Designing a minibinder for a cystatin domain

How does a protein grip a surface that offers few side chains to pair with? This site, on a cystatin domain-containing protein from Protostomia, is built from loops and neighboring strands rich in glycine, alanine and valine, with lysines at the margins. A partner has to cover small nonpolar groups while accommodating backbone atoms that would otherwise hydrogen bond to water.

Target sequence: MSAIGGTGAMKEATDEIQMICKSVKDAVESKLNKTFSEFQATSFKSQVVAGVNYFIKVHVGAGEHLHLRVYKPLPGQGELSLHSVQEGKTGADEIMFF

Starting binder, a helical protein of 76 residues: GLSEEDQKELLRLLKEVFGIYGRAYFRQAKIFKEEGRSKEFLKELLEEMKLAADQNGMKFEELKEYYEKIEEILMR

Predicted structure:
Amino acid sequence: MSAIGGTGAMKEATDEIQMICKSVKDAVESKLNKTFSEFQATSFKSQVVAGVNYFIKVHVGAGEHLHLRVYKPLPGQGELSLHSVQEGKTGADEIMFF
Amino acid sequence: GLSEEDQKELLRLLKEVFGIYGRAYFRQAKIFKEEGRSKEFLKELLEEMKLAADQNGMKFEELKEYYEKIEEILMR
């Protein structure tokens, strides 16, 4: 039995997901050349690889959302890194793997 | 450290859970064990096994015995 492949179910953001978002917020702002006064994870999906890809829906105010892809390496192999960002999302937009 | 038998069993268990990624988890498990940080590794592993179970439409209860055996080896 193997737990690779497929997609994780959407889950509500946990405190851990909020901390992940906090750790990459500066990278997101730099990438988009914006500053966000609201930056609250609402939900996420995950994909286990050698480490974990997190796909996180983040509310940035006025109903606008971002979808982030963040890579968490295996324990001991380094820091969280922002892979990519999708702008212009709504709360209703489904997180898709990208 | 880990005996040769324990290393073989640990690798087998991690491959059963993580498939082609199992060897990568095995390498990190050994590093954490050698550094006296097995509890830290196991905390992260538990969460990643829960994610892996969910990813495959499984309940963690189906993987719990694997986690317990890995824990036994690493806490030995």
């Amino acid at each position: 039995m193997s737990a690779i492949g497929g997609t994780g179910a959407m889950k509500e953001a946990t405190d851990e997901i909020q901390m992940i978002c906090k750790s990459v917020k500066d990278a997101v702002e730099s990438k988009l050349n914006k500053t966000f006064s609201e930056f609250q994870a609402t939900s996420f999906k995950s994909q286990v690889v050698a480490g974990v890809n997190y796909f996180i829906k983040v509310h940035v105010g006025a109903g606008e959302h971002l979808h982030l892809r963040v890579y968490k390496p295996l324990p001991g192999q380094g820091e969280l890194s922002l892979h990519s960002v999708q702008e212009g999302k709504t709360g209703a937009d489904e997180i898709m793997f990208f | 450290g880990l005996s040769e038998e324990d290393q073989k069993e640990l690798l087998r268990l991690l491959k059963e859970v993580f498939g082609i990624y199992g060897r990568a988890y095995f390498r990190q498990a050994k590093i954490f064990k050698e550094e006296g940080r097995s509890k830290e590794f196991l905390k992260e592993l538990l969460e990643e096994m829960k994610l892996a179970a969910d990813q495959n439409g499984m309940k963690f209860e189906e993987l719990k015995e694997y986690y317990e055996k890995i824990e036994e080896i690493l806490m030995r």

All structures here are computed, and each change in binding reflects how a prediction model rates that variant's interface, with nothing measured. Each candidate is made from the best design so far, called the template, and compared with it. Mutations are always in the binder.

1. Q55→T changes a glutamine in helix 3 that lies against the target's G6, T7, Q47 and V48 and hydrogen bonds to the V48 backbone. Predicted binding is essentially unchanged, and Q55 stays. The model cannot place this candidate reliably, so the contacts do not explain why a shorter side chain makes so little difference.

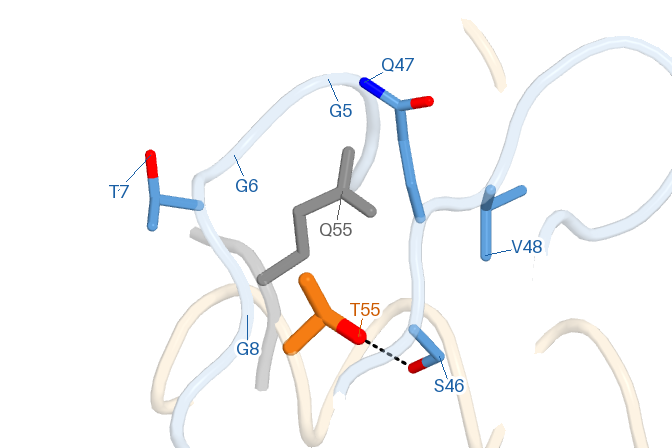
Q55→T, with the old side chain in gray, the new one in orange and target residues, including G6, T7, Q47 and V48, in blue. Throughout, dashed lines are the polar contacts of just the one model drawn; the text goes by what most predictions agree on, which may be fewer bonds.

2. Y25→F removes the hydroxyl from a helix 2 tyrosine that rests on the target's L74. The candidate is a poorer predicted binder, so Y25 is kept. Its position on the target is uncertain, but since phenylalanine preserves the ring, the result suggests that the hydroxyl has a job of its own, perhaps in hydrogen bonding.

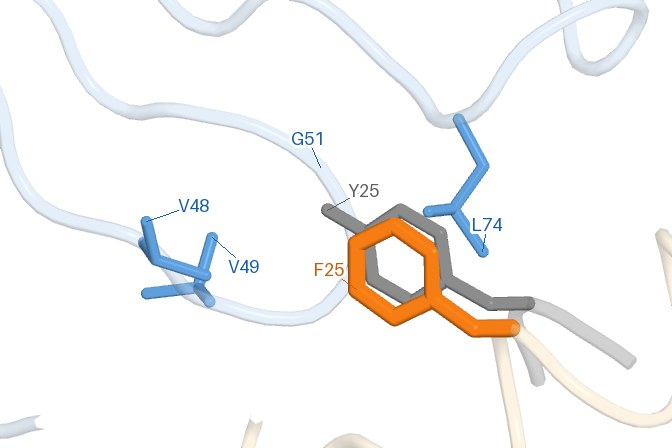
Y25→F beside the target's V48, V49, G51 and L74.

3. L14→M replaces a helix 1 leucine that has no consistent contact with the target. Predicted binding is greatly improved, and this candidate becomes the template. M14 makes no consistent contact either, so the interface offers no direct explanation. The flexible, unbranched methionine may settle better among the binder's own helices and help position the residues that do reach the target.

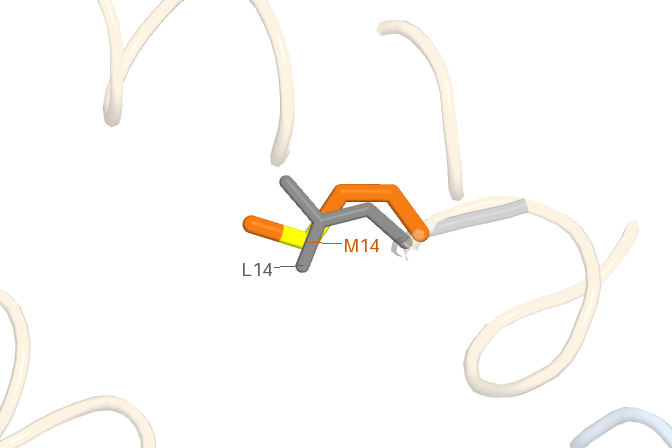
L14→M, with no target residue near enough to be drawn.

4. Y21→M alters a helix 2 tyrosine that touches I4, near the target's N-terminus, and the target loop residues V49 and A50. Predicted binding is reduced, and the template stands. M21 reaches the same residues, and the binder's D54 gains contact with the target's K11. Having the same neighbors does not guarantee the same fit: a broad, rigid ring probably covers this patch better than a narrow, flexible chain.

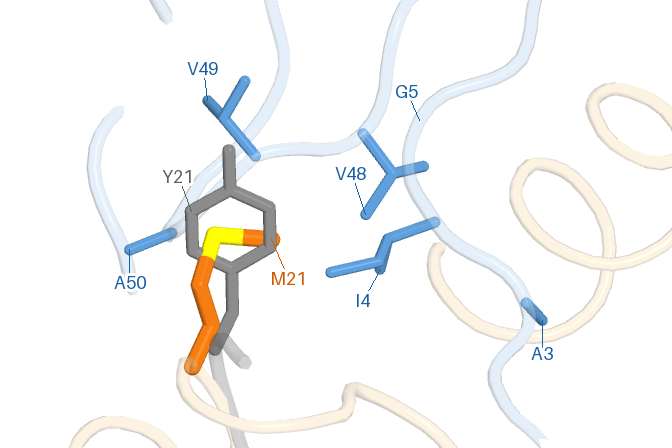
Y21→M with target residues including I4, V49 and A50.

5. I20→F + E48→M + L51→K combines a loop mutation with two in helix 3. In the template, I20 only grazes the target's I4, E48 meets its V52, and L51 sits on its S46, V52 and Y54. The result is a poorer predicted binder, which is set aside. F20 finds no lasting contact, M48 shifts to the target's G51 and L74, and K51 retains V52 and Y54. Elsewhere, the binder's Q55 gains a hydrogen bond to the target's G6 backbone, while binder F41 loses target P75 and binder D54 loses its bond to the target's A9 backbone. Placing a charge against a nonpolar patch may be costly, but the mutations cannot be judged separately.

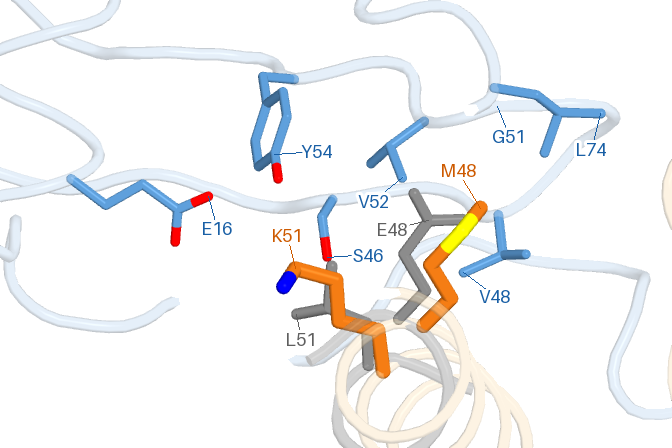
L51→K and E48→M with target residues including S46, G51, V52, Y54 and L74.

6. Y21→H + Y25→H + Q55→Y changes residues that contact, respectively, the target's I4, V49 and A50, its L74, and its G6 and V48, including a hydrogen bond to the V48 backbone. Predicted binding is sharply reduced, and none of the mutations is kept. No dependable bound structure emerges. Histidine offers less nonpolar surface than tyrosine, and a ring at position 55 could crowd the target's backbone, though either explanation is conjecture.

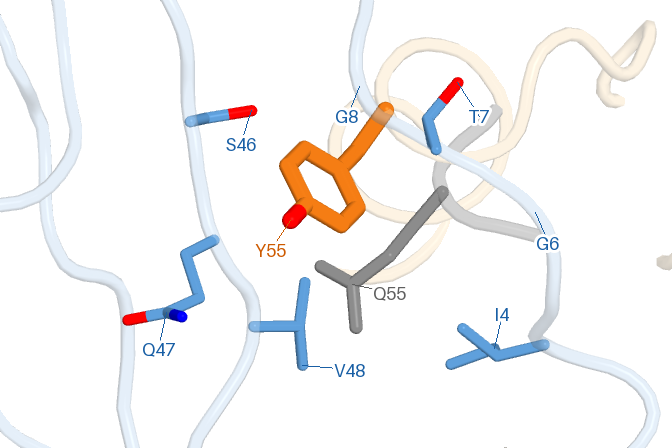
Q55→Y with target residues including G6, T7, Q47 and V48.

7. K15→V + Y25→Q + Q28→K spans helices 1 and 2. K15 has no regular partner on the target, Y25 touches the target's L74, and Q28 lies against its L74 and Q77, hydrogen bonding to Q77 and the P75 backbone. This is a far poorer predicted binder, leaving the template as it is. The model gives no trustworthy placement. Losing the ring at 25 could matter, as could trading an amide that both donates and accepts hydrogen bonds for a lysine that only donates.

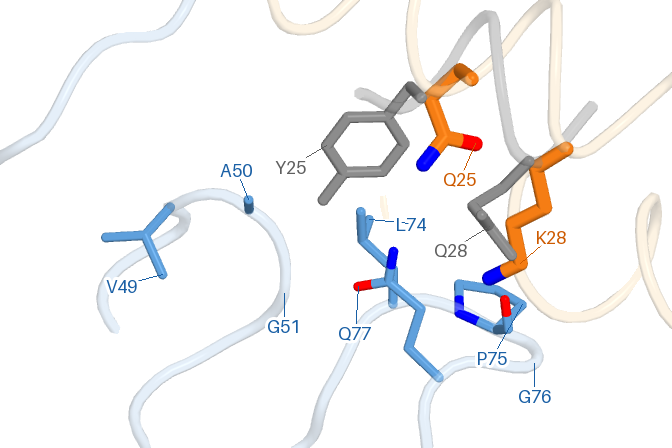
Q28→K and Y25→Q, overlaid on the template's pose, near target residues including L74, P75 and Q77.

8. L51→M exchanges the helix 3 leucine that covers the target's strand residues S46, V52 and Y54. Predicted binding is reduced, so L51 remains. M51 still meets V52 and Y54 but no longer S46. The binder's A52 gains contact with the target's A3 and V48, while its D54 loses the hydrogen bond to the target's A9 backbone. Both side chains are nonpolar and similar in size, which suggests that leucine's branched shape matters here.

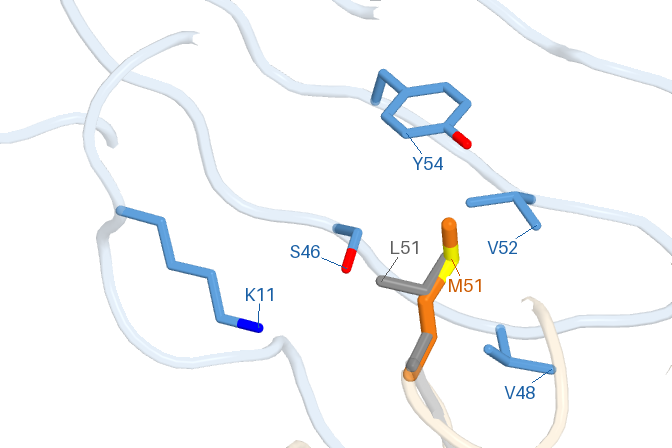
L51→M with target residues including S46, V52 and Y54.

9. Y21→A puts a methyl group in place of the tyrosine side chain that spans the target's I4, V49 and A50. The candidate is a much poorer predicted binder and is dropped. Its binding geometry is too uncertain to read. Alanine is probably too short to reach across these residues, consistent with the milder loss for methionine, which still touches them.

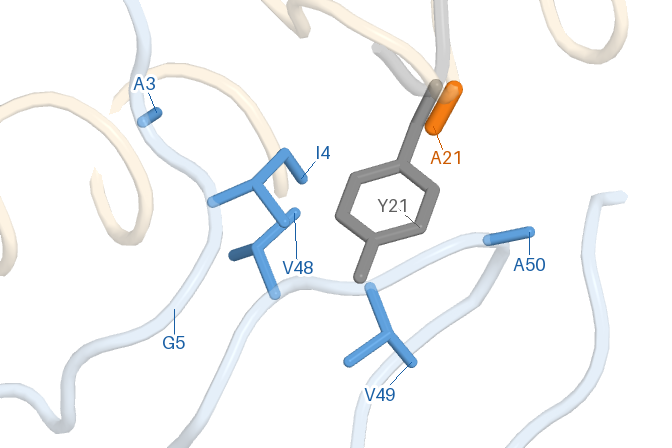
Y21→A with target residues including I4, V49 and A50.

10. V17→I enlarges a helix 1 residue whose backbone hydrogen bonds to the backbone of the target's A3. Predicted binding is about the same, and the template keeps V17. I17 shows no persistent contact with the target. That bond may contribute little in this template, and the extra carbon apparently finds nothing useful to touch.

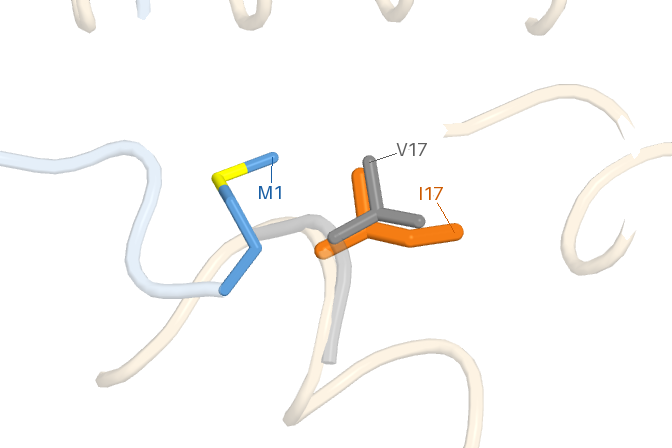
V17→I near the target's M1.

11. L51→F introduces an aromatic ring where leucine meets the target's S46, V52 and Y54. Predicted binding is greatly reduced, and leucine is retained. The model does not settle on a bound arrangement. A plausible reading is that the larger, rigid ring cannot fit between helix 3 and the target's strands. Together with the methionine result, this suggests that being nonpolar is not enough at this position.

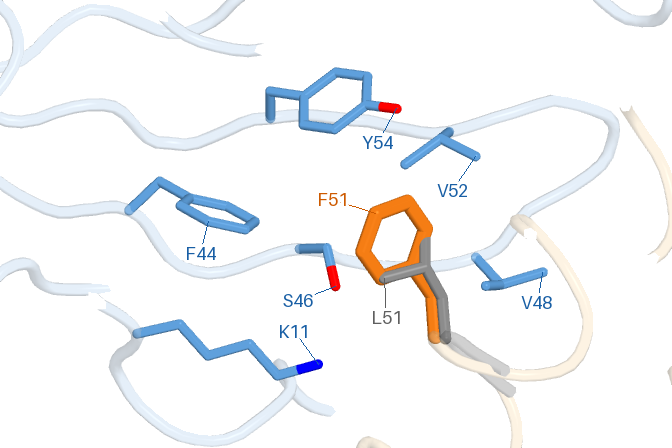
L51→F with target residues including F44, S46, V52 and Y54.

12. Y21→D substitutes a short, acidic side chain for the tyrosine lying on the target's I4, V49 and A50. It gives a poorer predicted binder and is not carried forward. D21 touches A50 and hydrogen bonds to its backbone but reaches neither I4 nor V49, and the binder's N56 loses its packing against the target's A3. The new bond may explain why aspartate costs less than alanine, though it does not seem to replace the ring's coverage.

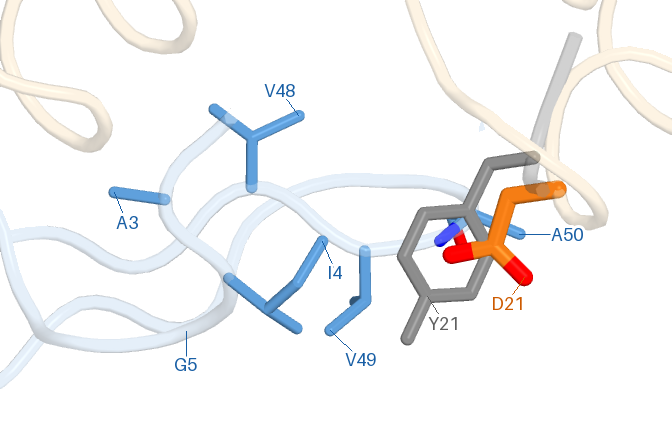
Y21→D with target residues including I4, V49 and A50.

13. D54→E lengthens a helix 3 aspartate that forms a salt bridge with the target's K11 and a hydrogen bond to its A9 backbone. Predicted binding is reduced, so D54 stays. E54 keeps the salt bridge and lies against K11, but the backbone bond disappears. With the charge conserved, the likely issue is reach: aspartate can hold its carboxylate where both partners are accessible.

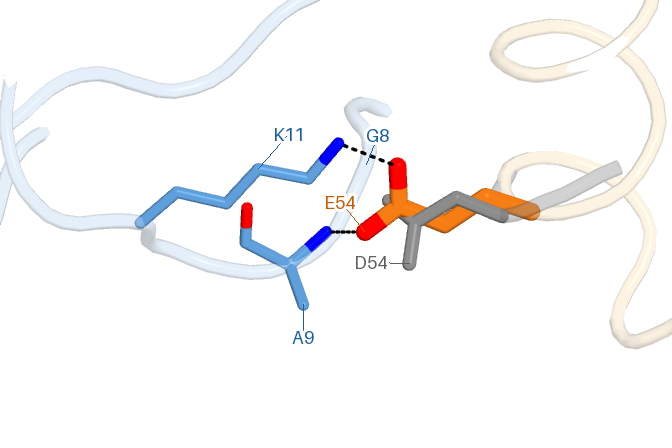
D54→E beside the target's G8, A9 and K11.

14. M58→Q places an amide at a loop position where methionine touches the target's M1. Predicted binding is improved, making this the new template. Q58 has no stable target contact, and packing is also lost between binder Y21 and target I4, and between binder N56 and target A3. The contacts therefore do not explain the gain. A polar residue may simply suit a loop that can face water.

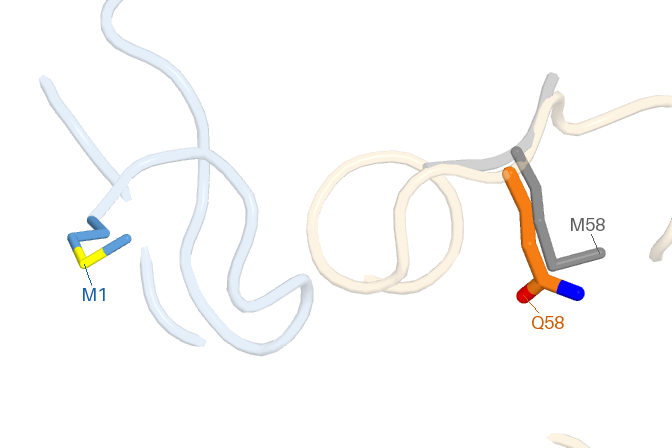
M58→Q near the target's M1.

15. K8→R + E48→T + Q55→E involves helices 1 and 3. K8 makes no sustained target contact, E48 touches the target's V52, and Q55 meets its G6, Q47 and V48 while hydrogen bonding to the V48 backbone. The candidate is a better predicted binder, and all three mutations enter the template. R8 also lacks a steady partner, and T48 rests on the target's V48. E55 lies along the target's Q47 and V48 and hydrogen bonds to their backbones and to S46. Elsewhere, binder V17 regains its backbone bond with target A3, binder Y21 regains target I4, and binder Y25 picks up target V49. A carboxylate is well suited to accepting bonds from backbone amides and a serine hydroxyl, so E55 is an attractive explanation, but no candidate isolates it.

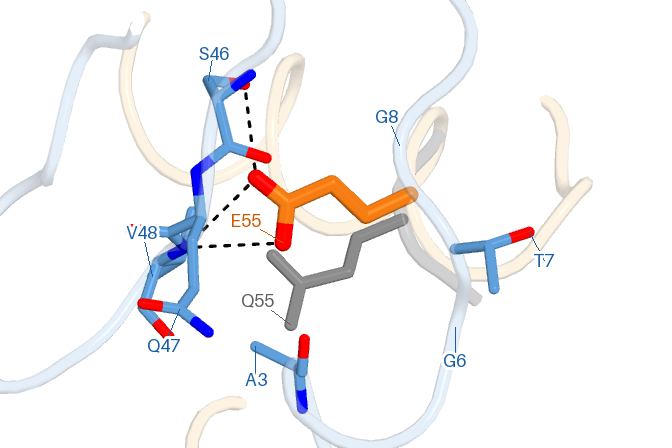
Q55→E with target residues including G6, S46, Q47 and V48.

16. Y21→F + F41→M + L63→V changes residues in helices 2, 3 and 4. Y21 contacts the target's I4, V49 and A50, F41 its P75, and L63 its M1. Predicted binding is effectively unchanged, and the template is retained. F21 keeps V49 and A50 but loses I4, M41 still meets P75, and V63 has no regular contact. The binder's V17 and A52 both lose their links to the target's A3. The ring at 21 may matter more than its hydroxyl, although opposing effects among the mutations could cancel.

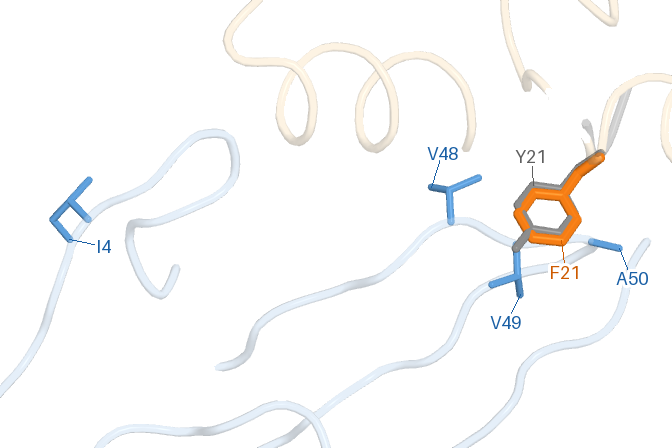
Y21→F beside the target's I4, V48, V49 and A50.

The best design overall is candidate 15, which carries K8→R + L14→M + E48→T + Q55→E + M58→Q. It is a far better predicted binder than the starting design, and its interface is modelled with confidence.

Final sequence: GLSEEDQRELLRLMKEVFGIYGRAYFRQAKIFKEEGRSKEFLKELLETMKLAADENGQKFEELKEYYEKIEEILMR

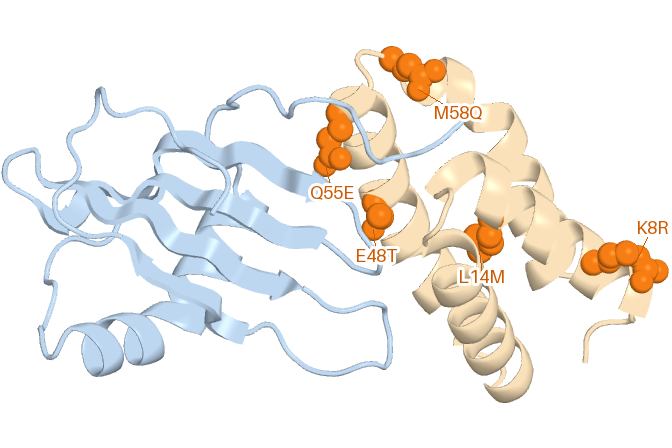
The final complex, with the target in pale blue, the binder in pale orange and the side chains that differ from the start as orange spheres.

The predictions favor a binder that covers this target's nonpolar loops while hydrogen bonding to their backbone. On helix 2, that means a large aromatic ring at 21, over the target's I4, V49 and A50, and tyrosine at 25. In the final model, Y25 touches the target's V49, A50 and L74 and hydrogen bonds to the backbone of V49 and G51, which may be why phenylalanine falls short there. The binder's Q28, F32, F41 and E44 hold the target's loop from L74 to Q77, with E44 also forming a salt bridge to the target's K72, though none of these is tested alone.

On helix 3, the predictions favor leucine at 51 against the target's strands and aspartate at 54 beside the target's K11. Glutamate at 55, bonding to the target's S46 through V48, is favored in combination with T48 and R8 in the binder. Away from direct contact, they prefer methionine at 14 and glutamine at 58, so positions outside the interface deserve attention too. The changes to avoid, as far as these predictions go, are removing the ring at 21, dropping the hydroxyl at 25, reshaping or enlarging the side chain at 51, and lengthening the acid at 54.